Researcher: The target is a DUF3846 domain-containing protein, possibly just one domain of it: MNDSKIKVLLVEPEKYPKEIVIDDSLEAMQEVVGGDIEEYMPYDDDVAIICNEEGKMRGLPLNRAVYVQDNDKKEMVDIICGKFFICYAPPESESFQSLPDDMMKKYKEQFKYPERFSKDVGGNIVAEPFKPKSKDYER

The starting antibody Fv is: VH: EVQLVQSGAEVKKPGSSVKVSCKASGYTFTKNVIHWVRQAPGQGLEWIGEIRTLNGNTNYNQKFKDRATLTVDKSTSTAYMELSSLRSEDTAVYYCATSELEFEFQKSFDIWGQGTLVTVSS VL: DIQMTQSPSSVSASVGDRVTITCKASQGVYYQLAWYQQKPGKSPKLLIYANGLIISGVPSRFSDSGSGTDFTLTISSLQPEDFATYFCQQIYSHPWTFGGGTKVEIK

Structure prediction before any mutation:
Amino acid sequence: MNDSKIKVLLVEPEKYPKEIVIDDSLEAMQEVVGGDIEEYMPYDDDVAIICNEEGKMRGLPLNRAVYVQDNDKKEMVDIICGKFFICYAPPESESFQSLPDDMMKKYKEQFKYPERFSKDVGGNIVAEPFKPKSKDYER
Amino acid sequence: EVQLVQSGAEVKKPGSSVKVSCKASGYTFTKNVIHWVRQAPGQGLEWIGEIRTLNGNTNYNQKFKDRATLTVDKSTSTAYMELSSLRSEDTAVYYCATSELEFEFQKSFDIWGQGTLVTVSS
Amino acid sequence: DIQMTQSPSSVSASVGDRVTITCKASQGVYYQLAWYQQKPGKSPKLLIYANGLIISGVPSRFSDSGSGTDFTLTISSLQPEDFATYFCQQIYSHPWTFGGGTKVEIK
């Protein structure tokens, strides 16, 4: 009864995302991200990105860009550093929950390809998706 | 093309002050932190302080806190570093450099001015 | 203040040589470290930020490794334009401190 587990989408630098099951506990979440957790909810869906609270301060490897729609084009509003996972976080719940199957499919496609980040001569950051080599493929 | 252009070389006497300018062009001035770094002849780099261009907030290296003053003029896209009570050991090339505040992880000094030689001699 | 210790202070090398420069922080800085190149009479130029951000125009022969306190810059095959002084800088906590530099000279 109290050893509940949640199904989440794990997203790691330079890897395809993968579905994992973790204990519904702070300790398990902290172990995934490697430190204290931060909740980030940039999307209209009731989903939360759970990432390392100190990821940018520690300079953890750049993972994925986050985009929001601004009129007719997407705007990069953030870059997540280090490992993160996506879980369900409806407003009526005090706890994070398993990501529903339709949302799992949606965000697995959205974060499918890892990204490389570069700073161009104008100082702008560009994110480009890439297909990792087989050794970086999920086990 | 993004550039930081600094004012020209100066020769100063001990006890006086110097004010070095750093003008930004081809660049959005209000989204940056302007850093000041000096390099004595044949020596390494020493960070003096920084100023946020949007609001003028500063952080100083404690070594320079009582003598250095950083300011910005947003209307001319220009940052200034004033160093008072000059001594011979203040003889150095003084650089401005910028870092962007985008996404809170861009702390590296991306673009540097050409440097301003300040010579302090009696 | 976090002290940055670079070694060696200078190295004599030939075109085509592999050059390795180390930088040690007096306390952990995670990945908050940058490498700069400075040619005589010029201002420093950013080469590498240890978080994996690629800097446009920097040749792929420049690479880095390390985290925490121990960091390495490697030039895999030295070119004539690479003879310069190299500095590391920690960007974890104020004041932003630099290593003492490593001068790469023609043998």

Where do they meet?

Modeller: The light chain lies along target residues K56 to L62 and pairs backbones with the strand at F117 to K119. Heavy CDR-H3 reaches the target's K119 and a largely hydrophobic surface including M76, I79 and I125. Numbering is sequential along each chain. All structures and binding effects here are computed, with no experimental test.

Researcher: Light Y31 makes a backbone hydrogen bond with target R58 and rests against G59, L60 and P61. Does light Y31→K weaken binding?

Modeller: Yes, predicted binding falls sharply. No reliable complex emerges, but a flexible, charged lysine probably covers this loop less well than a flat ring.

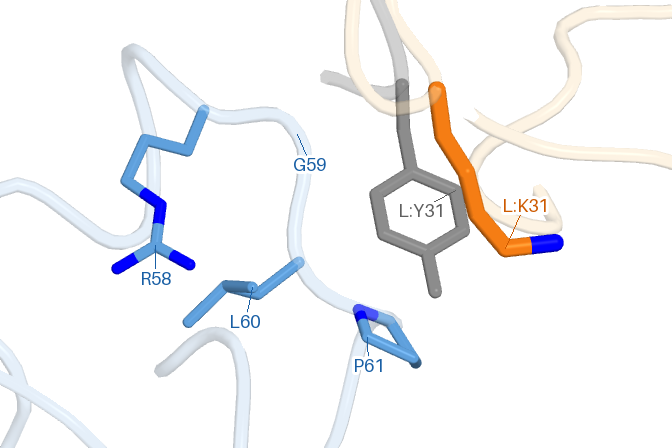
Light Y31→K beside target R58 to P61, with the old side chain gray, the new one orange and target residues blue. These views use one predicted model apiece and draw its polar contacts as dashes; the text goes by what most predictions agree on, which may be fewer bonds.

Researcher: Light N51 contacts target G59 and L62, light L53 touches L62, F117 and S118, and light I54 pairs backbones with F117 and K119. So if I introduce light N51→M/L53→Q/I54→Q, does binding go down?

Modeller: Yes, it drops steeply in the prediction, leaving the placement uncertain. Trading two hydrophobic side chains for glutamines may cost packing, though no mutation is isolated.

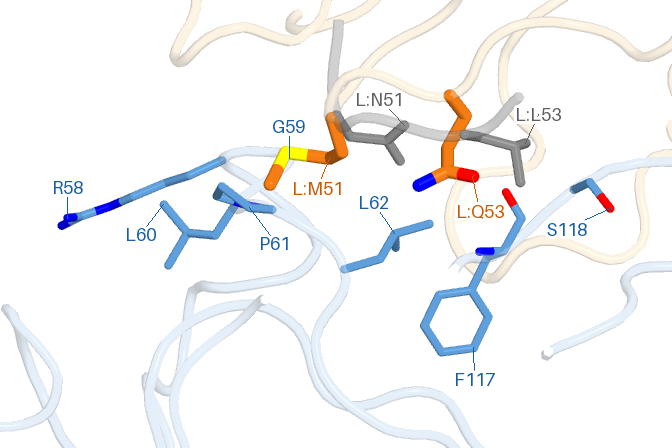
Light N51→M/L53→Q overlaid on the earlier pose, near target G59, L62, F117 and S118.

Researcher: Light Y30 leans on target R58. Is light Y30→D likely to strengthen binding?

Modeller: Yes, that is the prediction, and it becomes the running best. Aspartate keeps the contact and adds a salt bridge to R58, plausibly the reason. Elsewhere, heavy Q106 gains a hydrogen bond to target K119, while heavy F103 leaves target M76, V77 and D78.

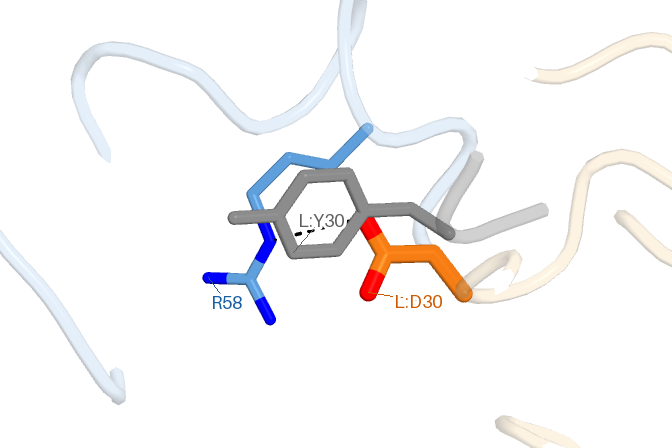
Light Y30→D beside target R58.

Researcher: Heavy Q106 now bonds to target K119, light N51 pairs backbones with target L62, and light G52 grazes L62 and F117. If heavy Q106→I with light N51→Y/G52→N were made, would you call the result a stronger or weaker binder?

Modeller: Much stronger, as modelled, so all three enter the running best. Light Y51 keeps the L62 bond, adds hydrogen bonds to the backbone of target K56 and G59, and reaches C81. Light N52 meets target P61, heavy I106 meets I125, and heavy F103 recovers M76 and D78. Fuller packing probably helps, but the credit belongs to the set.

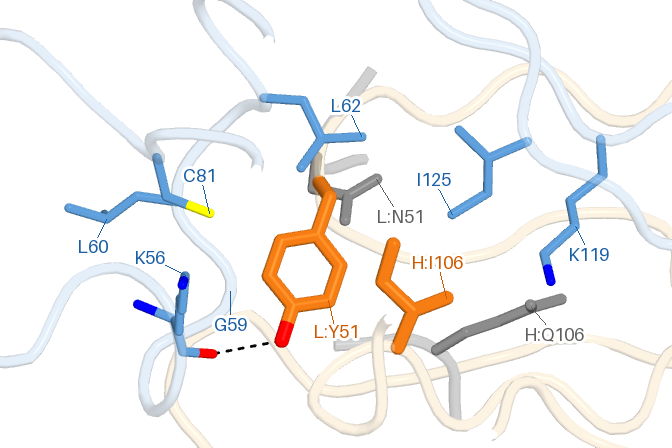
Light N51→Y and heavy Q106→I among target K56, G59, L62, C81, K119 and I125.

Researcher: Heavy F103 covers target M76, D78, I79 and I125. Light Q32 bonds to the backbone of target K56 and M57, and light Y92 brushes M57. Would heavy F103→L with light Q32→W/Y92→W be a stronger or a weaker candidate?

Modeller: Far weaker, the prediction suggests, with no dependable binding arrangement. Tryptophan may crowd the place where glutamine bonded, and leucine may cover less surface than phenylalanine.

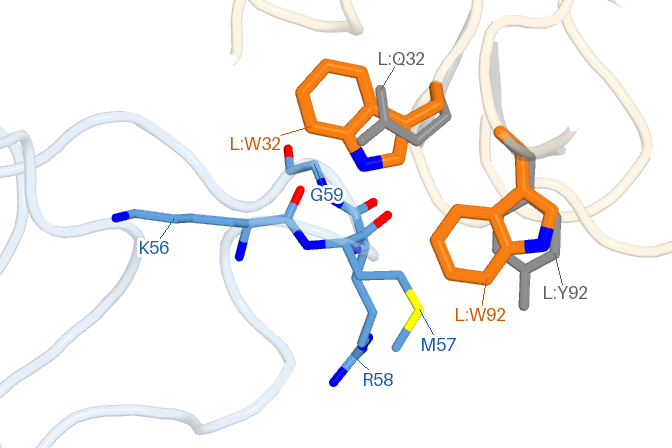
Light Q32→W/Y92→W overlaid on the earlier pose, near target K56 to G59.

Researcher: Heavy S108 only skims target K119. Does heavy S108→W favour binding or disfavour it?

Modeller: It strongly disfavours predicted binding, and the antibody cannot be placed with confidence. There is probably no room for an indole here, even though serine makes so little contact.

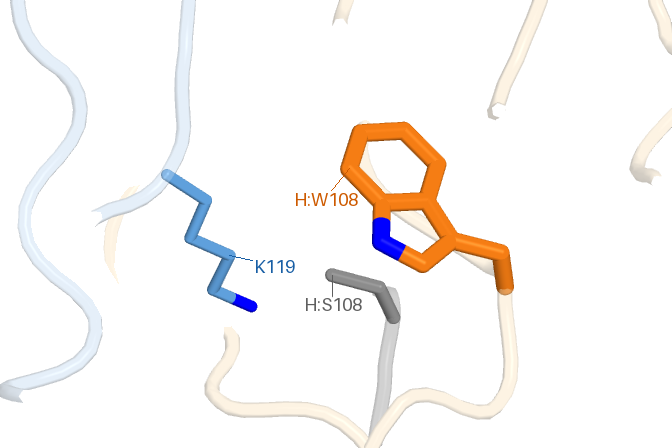
Heavy S108→W beside target K119.

Researcher: Heavy F105 sits against target K56, L62 and C81, while light Y31 and Q32 hold the target backbone from K56 to R58. Does heavy F105→H with light Y31→K/Q32→L weaken binding?

Modeller: Yes, severely in the prediction, and no trustworthy complex remains. Light Y31→K was already damaging alone. Leucine also lacks glutamine's hydrogen-bonding amide, and histidine is more polar than phenylalanine, which may add to the cost.

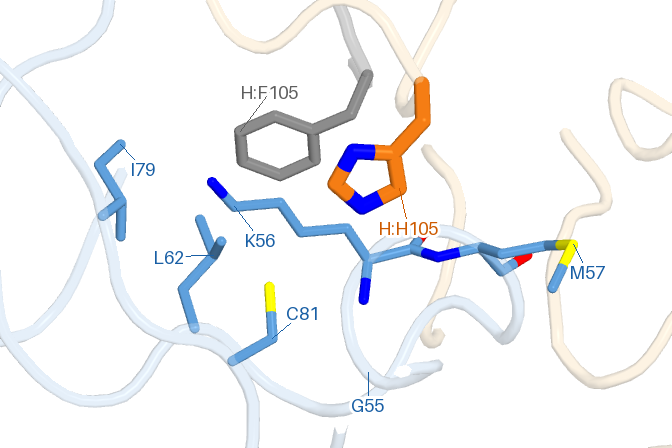
Heavy F105→H overlaid on the earlier pose, near target K56, L62, I79 and C81.

Researcher: Heavy S108 borders target K119, heavy D110 forms a salt bridge with it, and light Y31 covers target R58 to L60. If I introduce heavy S108→G/D110→N with light Y31→W, does binding go down?

Modeller: Yes, computed binding drops a long way, and the new contacts are uncertain. Asparagine removes a charge facing K119, glycine may loosen the loop, and tryptophan may fit poorly. Any of these could contribute.

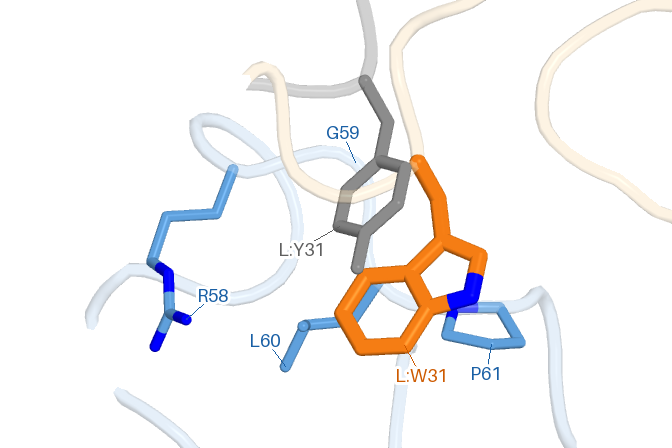
Light Y31→W beside target R58 to P61.

Researcher: Heavy I111 touches target G122, light Y31 lies along R58 to L60, and light L53 along F117 to K119. Is heavy I111→T with light Y31→S/L53→W likely to strengthen binding?

Modeller: No, it is predicted to weaken it greatly. The antibody shifts, and light W53 extends to target L62 and I125, but neither heavy T111 nor light S31 holds a stable contact. Light Q32 also loses its bond to target K56. Those losses may outweigh the added packing.

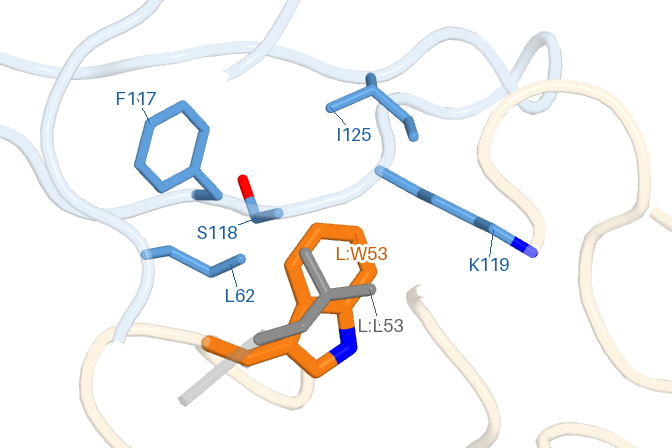
Light L53→W among target L62, F117, S118, K119 and I125.

Researcher: In the running best, heavy E100 pairs with target K119 and light D30 with R58, both through salt bridges, and light L53 still contacts F117 to K119. If heavy E100→D with light D30→Y/L53→W were made, would you call it stronger or weaker?

Modeller: Stronger, by prediction, and this variant is the new running best. Heavy D100 keeps the salt bridge and now also nestles against target K119 and I125. Light W53 adds target L62 and I125, while light Y30 gives up the salt bridge but touches both M57 and R58. Closer packing may explain the gain, although heavy I106 and I111 lose contacts. Since aspartate won at light 30 when changed alone, tyrosine's return need not be a benefit.

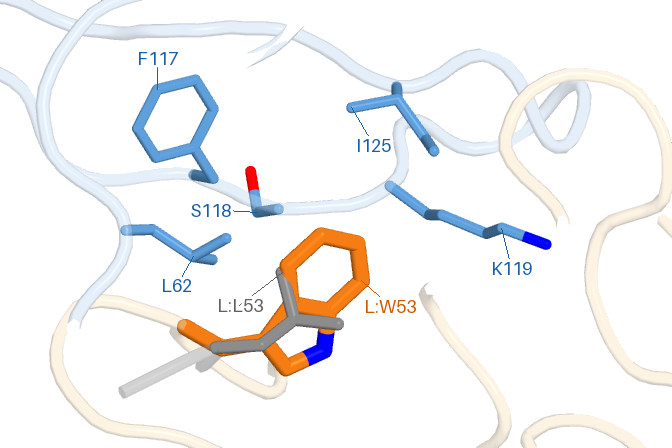
Light L53→W beside target L62, F117 to K119 and I125.

Researcher: Heavy Y27 scarcely reaches target G122, heavy D110 pairs with K119, and light Q32 bonds to the K56 and M57 backbone. Would heavy Y27→H/D110→Y with light Q32→H be a stronger or a weaker candidate?

Modeller: Weaker, it seems from the model. Heavy H27 stays marginal, and light H32 keeps both bonds and adds one to target G59. Heavy Y110 touches K119 without a salt bridge, a plausible cause, though light Y51 also loses its backbone bond with target L62.

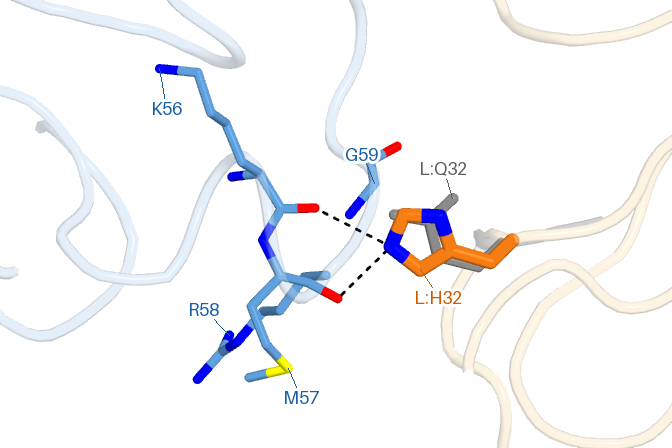
Light Q32→H beside target K56 to G59.

Researcher: Light Y30 and Y31 together cover target M57 to L60, and light N52 bonds to the backbone of target L62 and F117. Does light Y30→D/Y31→S/N52→R favour binding or disfavour it?

Modeller: It heavily disfavours modelled binding. Light R52 gains a salt bridge to target E14 and touches P61, but loses asparagine's bonds. Light D30 merely touches target R58, and light S31 keeps only its backbone bond. The new charge pair probably cannot repay the lost bonds and aromatic packing.

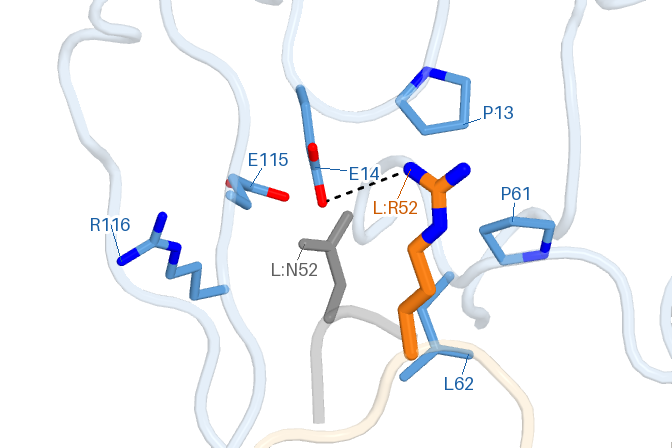
Light N52→R near target E14, P61, L62, E115 and R116.

Researcher: Heavy F103 spans target M76 to D78 and I125, heavy D110 pairs with K119, and light Y30 rests on M57 and R58. Does heavy F103→V/D110→Y with light Y30→V weaken binding?

Modeller: Yes, the predicted loss is large, with no credible pose to inspect. Removing two rings and a negative charge presumably weakens several parts of the interface at once.

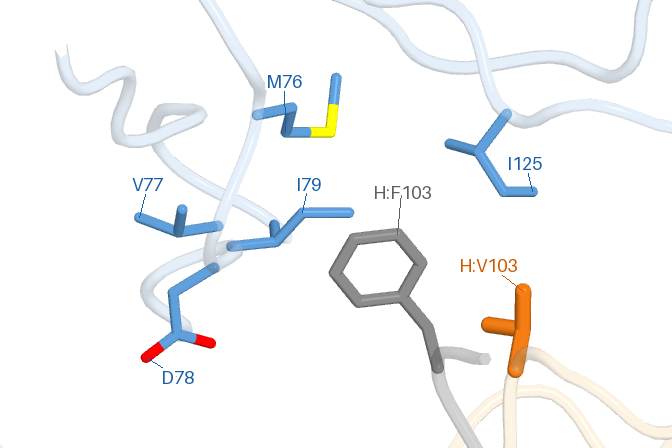
Heavy F103→V near target M76 to I79 and I125.

Researcher: Light W53 contacts target L62, F117 to K119 and I125. So if I introduce light W53→L alone, does binding go down?

Modeller: No, predicted binding holds steady, and the running best keeps tryptophan. Leucine retains target F117 to K119, which seems to suffice. That suggests tryptophan's extra reach was not the main source of the earlier gain.

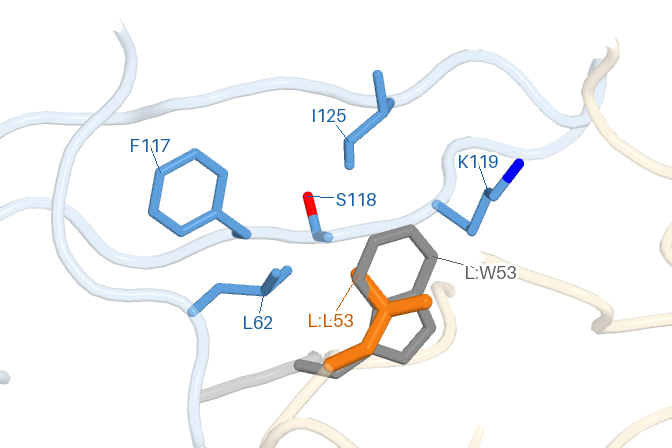
Light W53→L among target L62, F117 to K119 and I125.

Researcher: Light I54 leans on target R116 and pairs backbones with F117. Is light I54→T likely to strengthen binding?

Modeller: No, it is expected to be neutral, so isoleucine stays. Threonine loses the R116 contact but keeps the F117 bond, and light N52 gains a bond to target E115's backbone. The main chain may matter more here than the side chain.

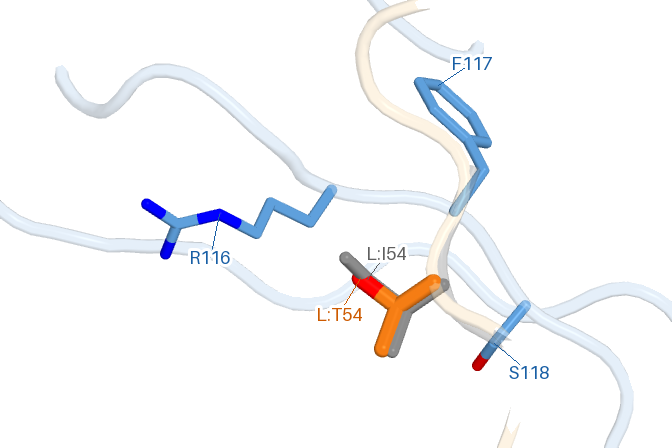
Light I54→T beside target R116, F117 and S118.

Researcher: Heavy D100 pairs with target K119, heavy F103 covers M76 to D78 and I125, and light Y30 touches M57 and R58. If heavy D100→Y/F103→H with light Y30→H were made, would the binder be stronger or weaker?

Modeller: Much weaker, as computed. Heavy Y100 keeps its packing but has no salt bridge, heavy H103 retains only target I125, and light H30 only R58. Lost charge pairing and hydrophobic coverage are the likely costs.

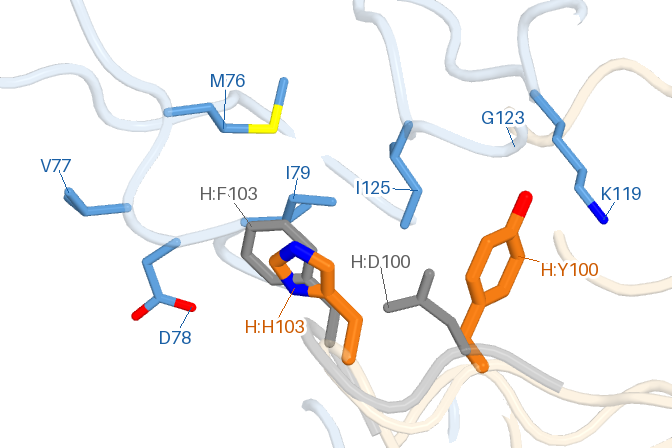
Heavy D100→Y/F103→H near target M76 to I79, K119 and I125.

Researcher: Heavy E102 has no lasting target contact, and light Y30 lies on M57 and R58. Light Y51 now hydrogen-bonds to target E14, touches P61 and pairs backbones with L62. Would heavy E102→D with light Y30→F/Y51→M be a stronger or a weaker candidate?

Modeller: Neither; it is predicted to be about equivalent and is not carried forward. Heavy D102 stays disengaged, light F30 keeps the same contacts, and light M51 preserves the packing and backbone bond without the hydrogen bond to E14. Neither tyrosine hydroxyl appears essential in this combination.

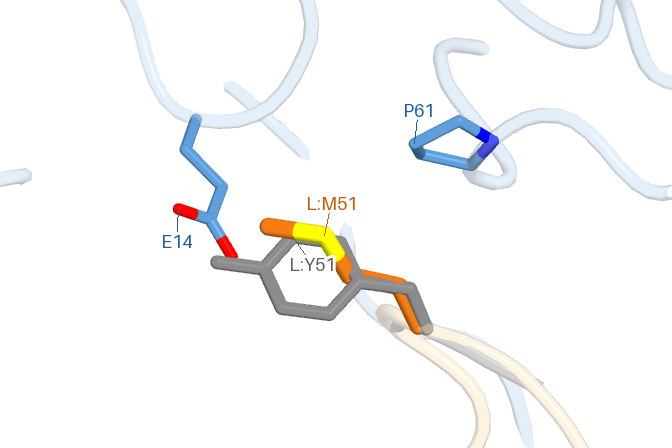
Light Y51→M beside target E14 and P61.

Researcher: Which design ranks best overall?

Modeller: The one carrying heavy E100→D/Q106→I and light N51→Y/G52→N/L53→W, predicted to bind far better than the start, with a confidently modelled interface: VH: EVQLVQSGAEVKKPGSSVKVSCKASGYTFTKNVIHWVRQAPGQGLEWIGEIRTLNGNTNYNQKFKDRATLTVDKSTSTAYMELSSLRSEDTAVYYCATSDLEFEFIKSFDIWGQGTLVTVSS VL: DIQMTQSPSSVSASVGDRVTITCKASQGVYYQLAWYQQKPGKSPKLLIYAYNWIISGVPSRFSDSGSGTDFTLTISSLQPEDFATYFCQQIYSHPWTFGGGTKVEIK

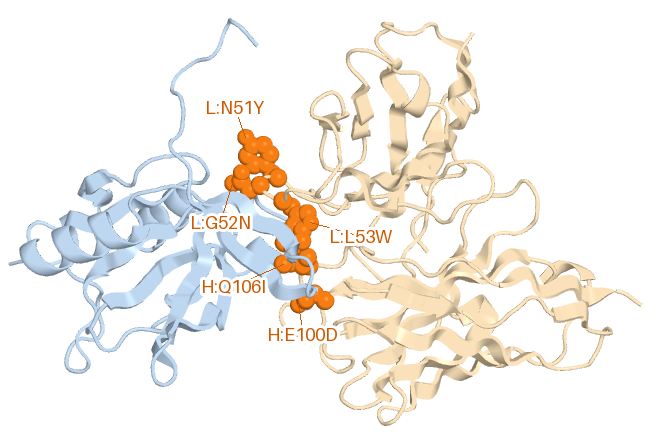
The whole final complex, with the target pale blue, the binder pale orange and side chains that differ from the start as orange spheres.

Researcher: What does this target want from a binder?

Modeller: The predictions favour acidic residues at heavy 100 and 110 around target K119, and phenylalanines at heavy 103 and 105 over the surface containing target L62, M76, I79 and I125. Along target K56 to L60, they favour tyrosine at light 31 and a hydrogen-bond donor such as glutamine at light 32. Light 51 to 54 supply hydrogen bonds to the backbone of target L62 and F117, with asparagine at 52.

There is latitude at light 30 for an aromatic ring or, depending on context, aspartate. Light 51 accepts tyrosine or methionine, light 53 leucine or tryptophan, and light 54 isoleucine or threonine.

The clearest things to avoid are lysine at light 31 and tryptophan at heavy 108. The predictions also lean against removing the acids around target K119 or replacing either phenylalanine with something smaller or more polar, though that evidence comes only from combined mutations.